Biochemist: The target is a Streptomyces anti-anti-sigma factor, with this sequence: MTHIPSPCRVRDVPGRGTLFVLPPEIDLSNAPALCAGVLAHAAARPARLRLLVLDLTQTEFMDSQGARLVLDVLHRLPPHIRLRVAAAPYGIPRRVLEVTGVRRDVPVYDDPEQALRA

The starting minibinder is: MVKKLKNYKLSKEEKRLLDNASDLFKAFVLDLLEQLDEATSEEDIKEIEEQFEKDMDRFIEYLERKTGISKEEFQKVMKEEFKEIAEEYKKKKQ

A model of the two together, with the target as the first chain:
């Protein structure tokens, strides 16, 4: 067996969307697998899925590979699915998204409930 | 950062992780310096510096976990890198 599921937690929120809780660290060692896992889970959902939230509030550190992950998901998601990001104020992921400019392309919210409700 | 750690036997993947981390560190430092240039009060400056210190603590914890190199060594290397980046920043603003 050569397929290993992404180490992120998936939560379907009826009527709202699908929430992906990303791991405590994101860097070169896991970003490609996380991206593939997110996209695979999205593809397995019904065609009426309209919202996907990447939850970085549990992520303690990420580098530019985490920013790349967000952009890769954005660019590979079907166009009818909106992408939003949750990132805690003052956390490293929030800062990385700011300095890399990803925030210009993907909405970022303070927590996953805000991202789901927006 | 990798250049200042050449005495360590770093794997190819560790060097790539450290290169990515070094680029991120430089981005954080440049952003700090820009925020300080735009700050209008001592309270703003204190908050900006305190947040940067917290970010660096998390950064150093990550680097220690990934490489096994001590926090103290990374503190030393990052202080040197900071000075170099800050000097370059000041020259560009002239």

Where do they meet?

Structural biologist: Binder helix 1 lies against target L28, F61, D63 and a helical patch of I92, R95, V96 and V99. Helix 2 shares part of that surface and reaches Y90 and the acidic loop residues E25 and D27. All structures and outcomes here are computed, not measured: each effect comes from comparing predicted interfaces. Each trial makes one replacement in the template, the best binder so far.

Biochemist: Does Y62L gain or lose affinity against the starting template?

Structural biologist: It is predicted to lose a great deal. Binder Y62, in helix 2, rests against target E25, D27 and F61 and hydrogen-bonds to D27. Leucine has neither the ring nor the hydroxyl, and the variant cannot be placed on the target with confidence.

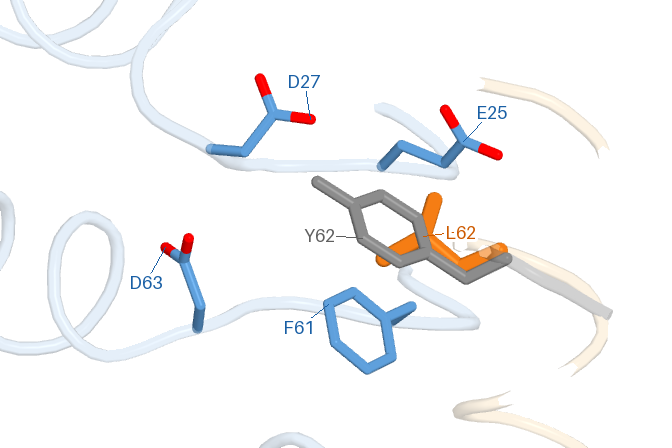
Y62L, overlaid on the template's pose near target E25, D27, F61 and D63, with the old side chain gray, the new one orange and target residues blue. Throughout, dashed lines are the polar contacts of just the one model drawn; the description keeps to bonds found in a majority of the models.

Biochemist: What would you expect D55F to do to binding?

Structural biologist: I'd expect it to weaken sharply. Binder D55, in helix 2, touches target I92 and forms a salt bridge with R95. Phenylalanine finds no lasting contact, and some helix 1 packing goes too, suggesting that a bulky, uncharged ring unsettles the fit.

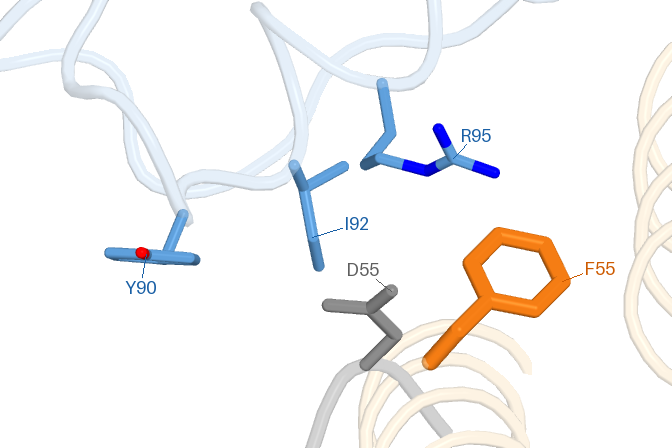
D55F beside target Y90, I92 and R95.

Biochemist: If I leave K66R off the panel, do I miss a better binder?

Structural biologist: No, predicted binding is about the same. Binder K66, in helix 2, pairs with target E25 and D27. Arginine pairs only with D27, but keeping a positive charge by this acidic loop seems sufficient.

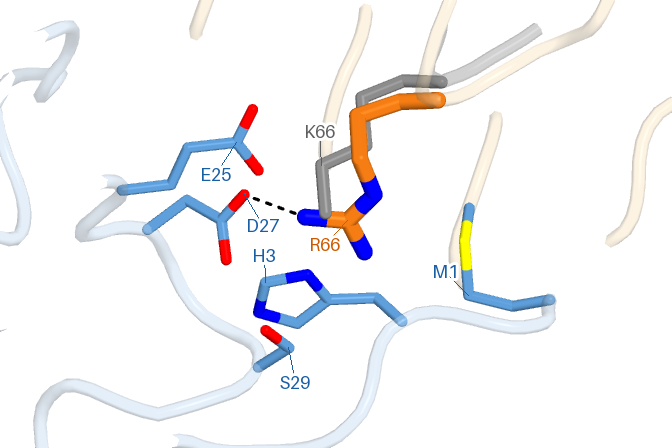
K66R near target E25, D27 and S29.

Biochemist: Suppose I introduce L24A. What happens to binding?

Structural biologist: Predicted binding falls steeply. Binder L24, in helix 1, nestles against target F61, D63 and V96. Alanine leaves no reliable pose, probably because a methyl group cannot fill that largely hydrophobic space.

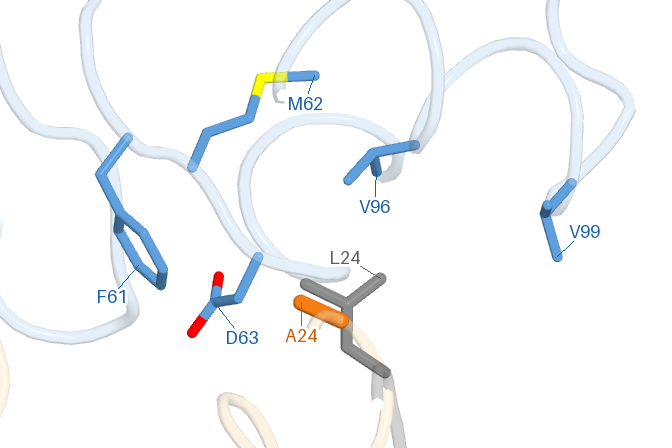
L24A among target F61, D63, V96 and V99.

Biochemist: Does F59L gain or lose affinity?

Structural biologist: Neither; modelled affinity is conserved. Binder F59, in helix 2, leans on target F61, and so does leucine. Contacts shift elsewhere, with binder L17 letting go of target D27 and L28, but an aromatic ring appears dispensable at 59.

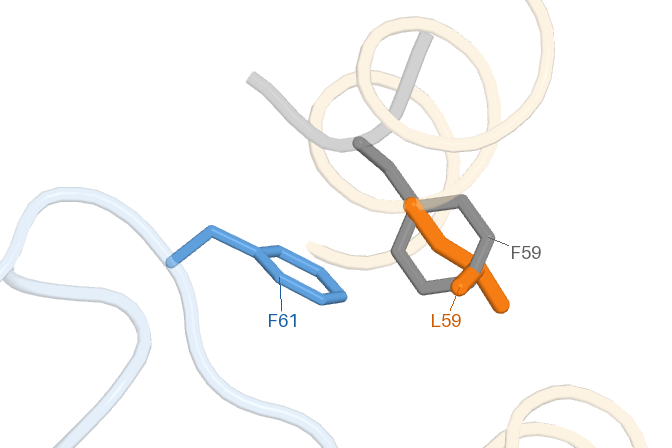
F59L beside target F61.

Biochemist: What do you expect from L24M?

Structural biologist: Stronger binding, by the prediction. Methionine keeps leucine's contacts with target D63 and V96 and trades F61 for S64, while binder F59 now also reaches target I92. A longer, flexible hydrophobic chain may fit this space better. L24M enters the template.

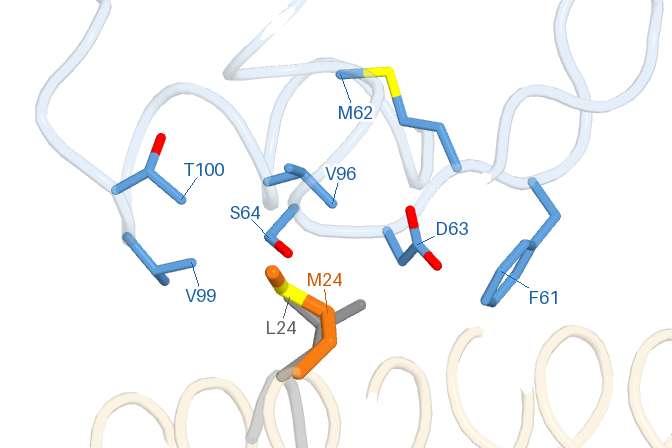
L24M among target F61, D63, S64 and V96.

Biochemist: Would skipping F59I mean missing a better binder?

Structural biologist: No, binding is predicted to decline. Binder F59 now contacts target F61 and I92, whereas isoleucine only grazes F61. Leucine is tolerated in the earlier template, so branching close to the backbone may be the difficulty.

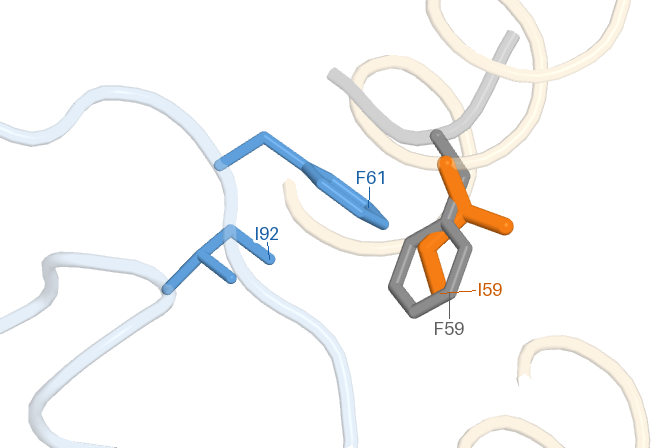
F59I beside target F61 and I92.

Biochemist: And if I put in N20E?

Structural biologist: Modelled binding decreases. Binder N20, in helix 1, just brushes target L28, D63 and Q65. Glutamate gains hydrogen bonds to target S64 but brings its negative charge close to D63, and binder M24 slips off target V96. Repulsion plausibly outweighs the new bonds.

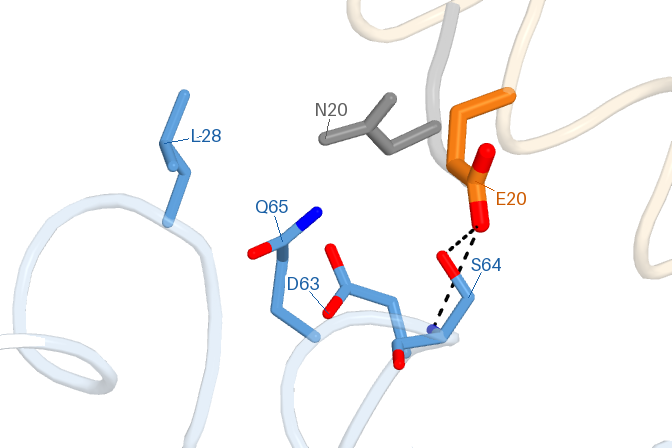
N20E near target L28, D63, S64 and Q65.

Biochemist: Which way does affinity go with Y62F?

Structural biologist: Far down, in the prediction. Phenylalanine keeps the ring that lies against target E25, D27 and F61, yet no dependable pose emerges. Only the hydroxyl is missing, which points to the importance of its hydrogen bond with D27.

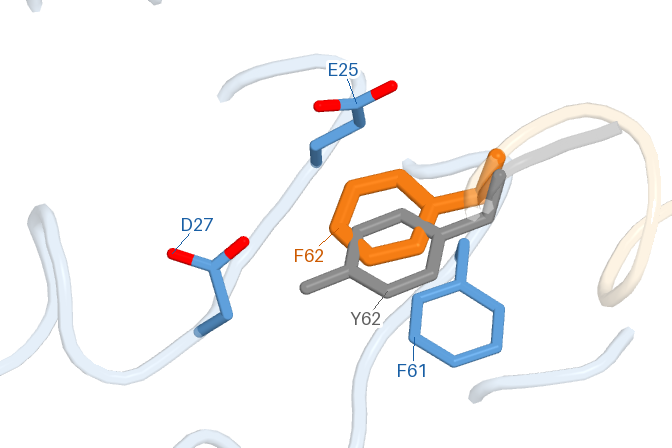
Y62F, overlaid on the template's pose near target E25, D27 and F61.

Biochemist: What should F82K do to binding strength, if anything?

Structural biologist: It is predicted to strengthen it. Binder position 82 lies in helix 3, and neither phenylalanine nor lysine holds any contact with the target, so the interface contacts don't explain the gain. F82K joins L24M in the template.

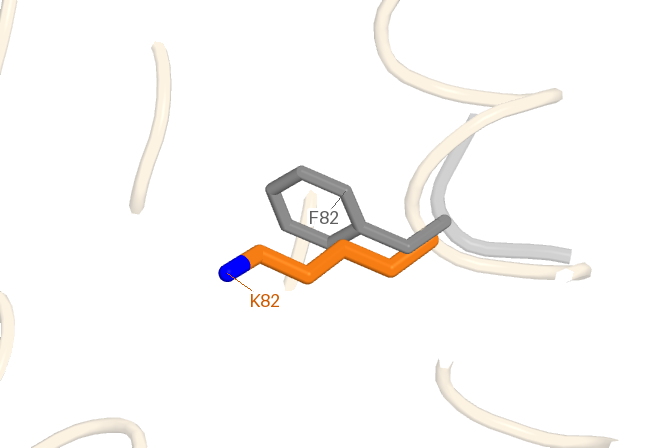
F82K, with no target residue near enough to draw.

Biochemist: Do I lose a better binder by omitting L32F?

Structural biologist: No, it is expected to bind about equally well. Binder position 32 is in helix 1, but neither leucine nor the larger ring engages the target steadily.

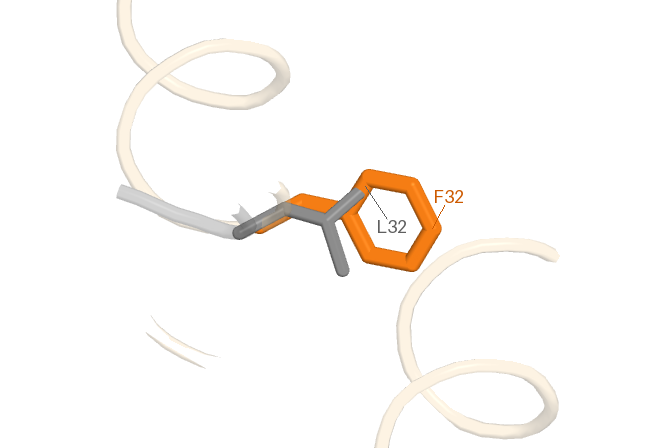
L32F, with no target residue within drawing range.

Biochemist: Say I introduce Q51H. What happens?

Structural biologist: Predicted binding stays put. Binder Q51, in helix 2, touches target Y90 and hydrogen-bonds to its backbone. Histidine retains only the packing, and binder D31 loses its salt bridge to target R95. Neither polar link seems essential.

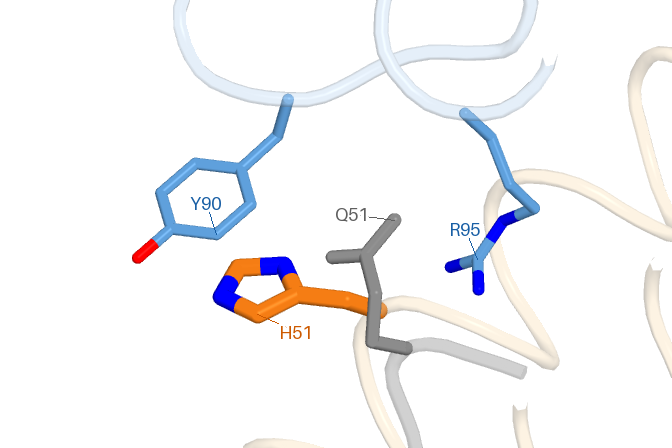
Q51H beside target Y90 and R95.

Biochemist: Does E61K raise or lower affinity?

Structural biologist: Neither, as modelled. Binder E61, in helix 2, has no stable target contact, while lysine forms a salt bridge with target E60. An ion pair at the edge may earn little because water competes for both charges.

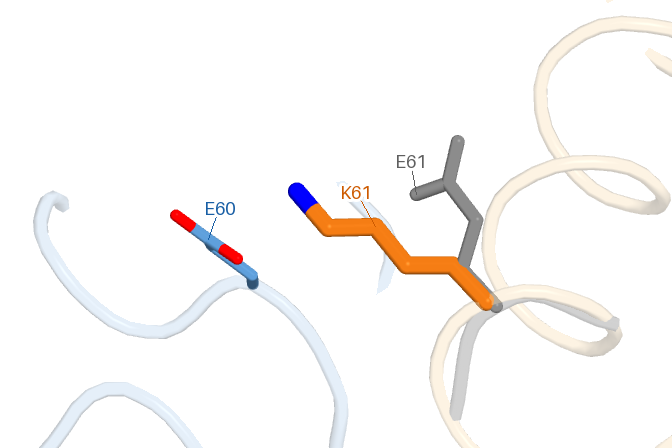
E61K beside target E60.

Biochemist: What effect would you expect from D31S?

Structural biologist: Essentially none on predicted binding. Binder D31, in helix 1, pairs with target R95 and touches V99; serine scarcely reaches either. Binder D55 also pairs with R95, which may make this bridge redundant.

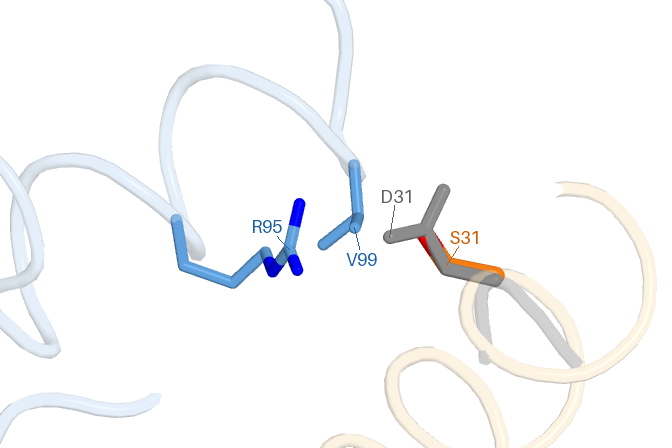
D31S beside target R95 and V99.

Biochemist: If R58L comes off the panel, am I missing a better binder?

Structural biologist: No, computed binding is much the same. Binder R58, in helix 2, lies against target I92, as does leucine. The contact presumably uses arginine's hydrocarbon stretch and has little need of its charge.

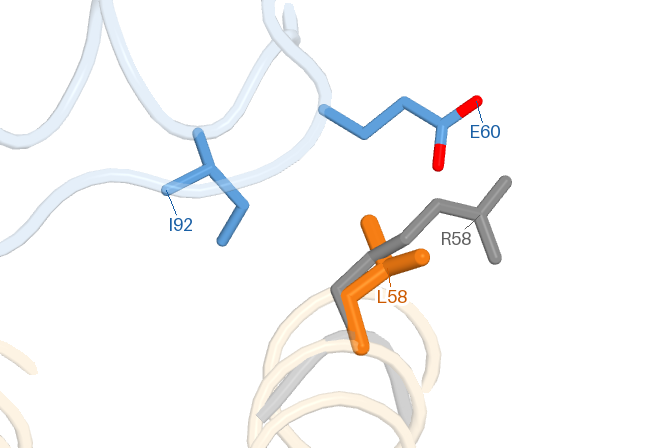
R58L near target E60 and I92.

Biochemist: What happens to binding when I introduce L17F?

Structural biologist: It drops heavily in the prediction. Binder L17, in helix 1, sits against target D27 and L28. Phenylalanine holds neither, and helix 2 loses contacts with target Y90 and I92. F59L sheds the same L17 contacts without penalty, so the ring's bulk may be disturbing the wider fit.

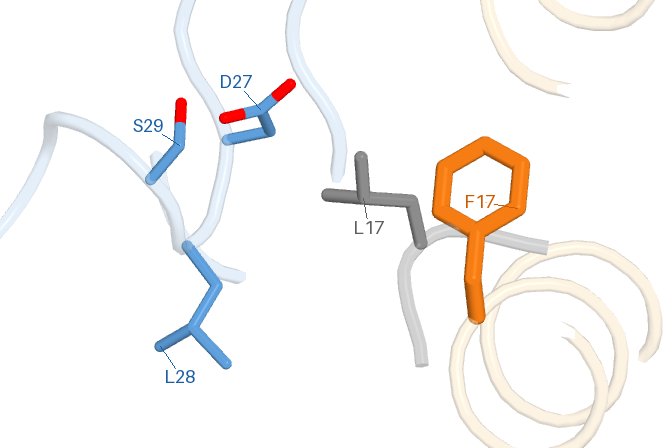
L17F near target D27, L28 and S29.

Biochemist: Does Y62V gain or lose affinity?

Structural biologist: It loses affinity in the model. Valine still touches target E25 and F61 but gives up tyrosine's packing and hydrogen bond with D27, which again suggests that link matters. The contacts don't explain why valine costs less than leucine or phenylalanine.

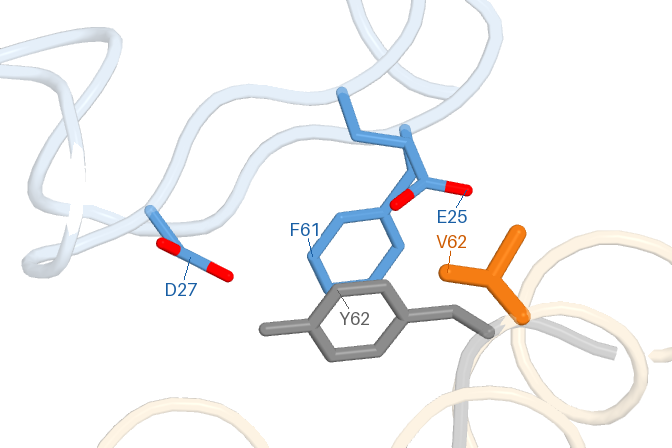
Y62V beside target E25, D27 and F61.

Biochemist: What would you expect Y62R to do?

Structural biologist: Weaken predicted binding greatly. Arginine replaces tyrosine's hydrogen bond with salt bridges to target E25 and D27 and still touches F61, but binder L17, F28 and Q51 each lose a contact. Complementary charge apparently cannot substitute for a rigid ring presenting a hydroxyl.

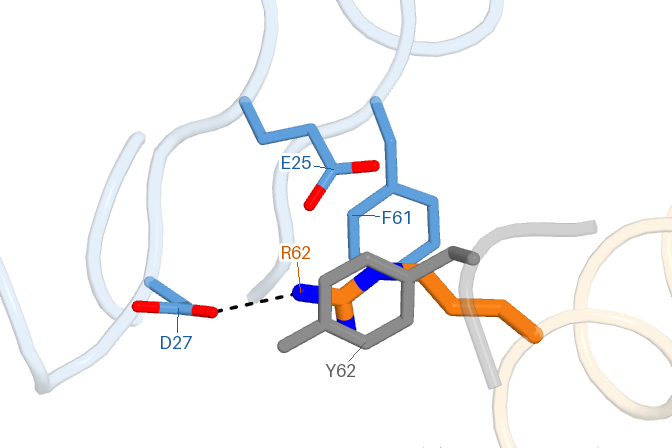
Y62R beside target E25, D27 and F61.

Biochemist: Which design is best overall?

Structural biologist: The template carrying L24M and F82K, which has a confidently modelled interface and is predicted to bind better than the start: MVKKLKNYKLSKEEKRLLDNASDMFKAFVLDLLEQLDEATSEEDIKEIEEQFEKDMDRFIEYLERKTGISKEEFQKVMKEEKKEIAEEYKKKKQ

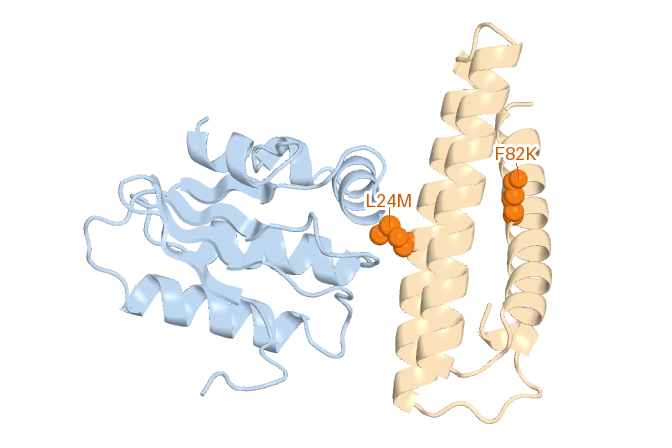
The final complex, with the target pale blue, the binder pale orange and the side chains that differ from the start as orange spheres.

Biochemist: So what does this target want from a binder?

Structural biologist: The predictions favor tyrosine at binder position 62, packed against target F61 and hydrogen-bonded to D27; every alternative tried does worse. They favor a long hydrophobic side chain at 24, preferably methionine, along with leucine at 17, aspartate at 55 facing target R95, and phenylalanine or perhaps leucine at 59. Lysine or arginine suits 66, by the acidic loop. Binder F28 covers target I92, R95, V96 and V99, and binder R65 pairs with target E25, though neither is tested. Lysine at 82 is favored for reasons the contacts leave open.

Binder positions 31, 32, 51, 58 and 61 tolerate the replacements tried, and adding a salt bridge or hydrogen bond does not by itself improve predicted binding. The predictions argue against bulky rings at 17 and 55, alanine at 24, isoleucine at 59, and a negative charge at 20 beside target D63.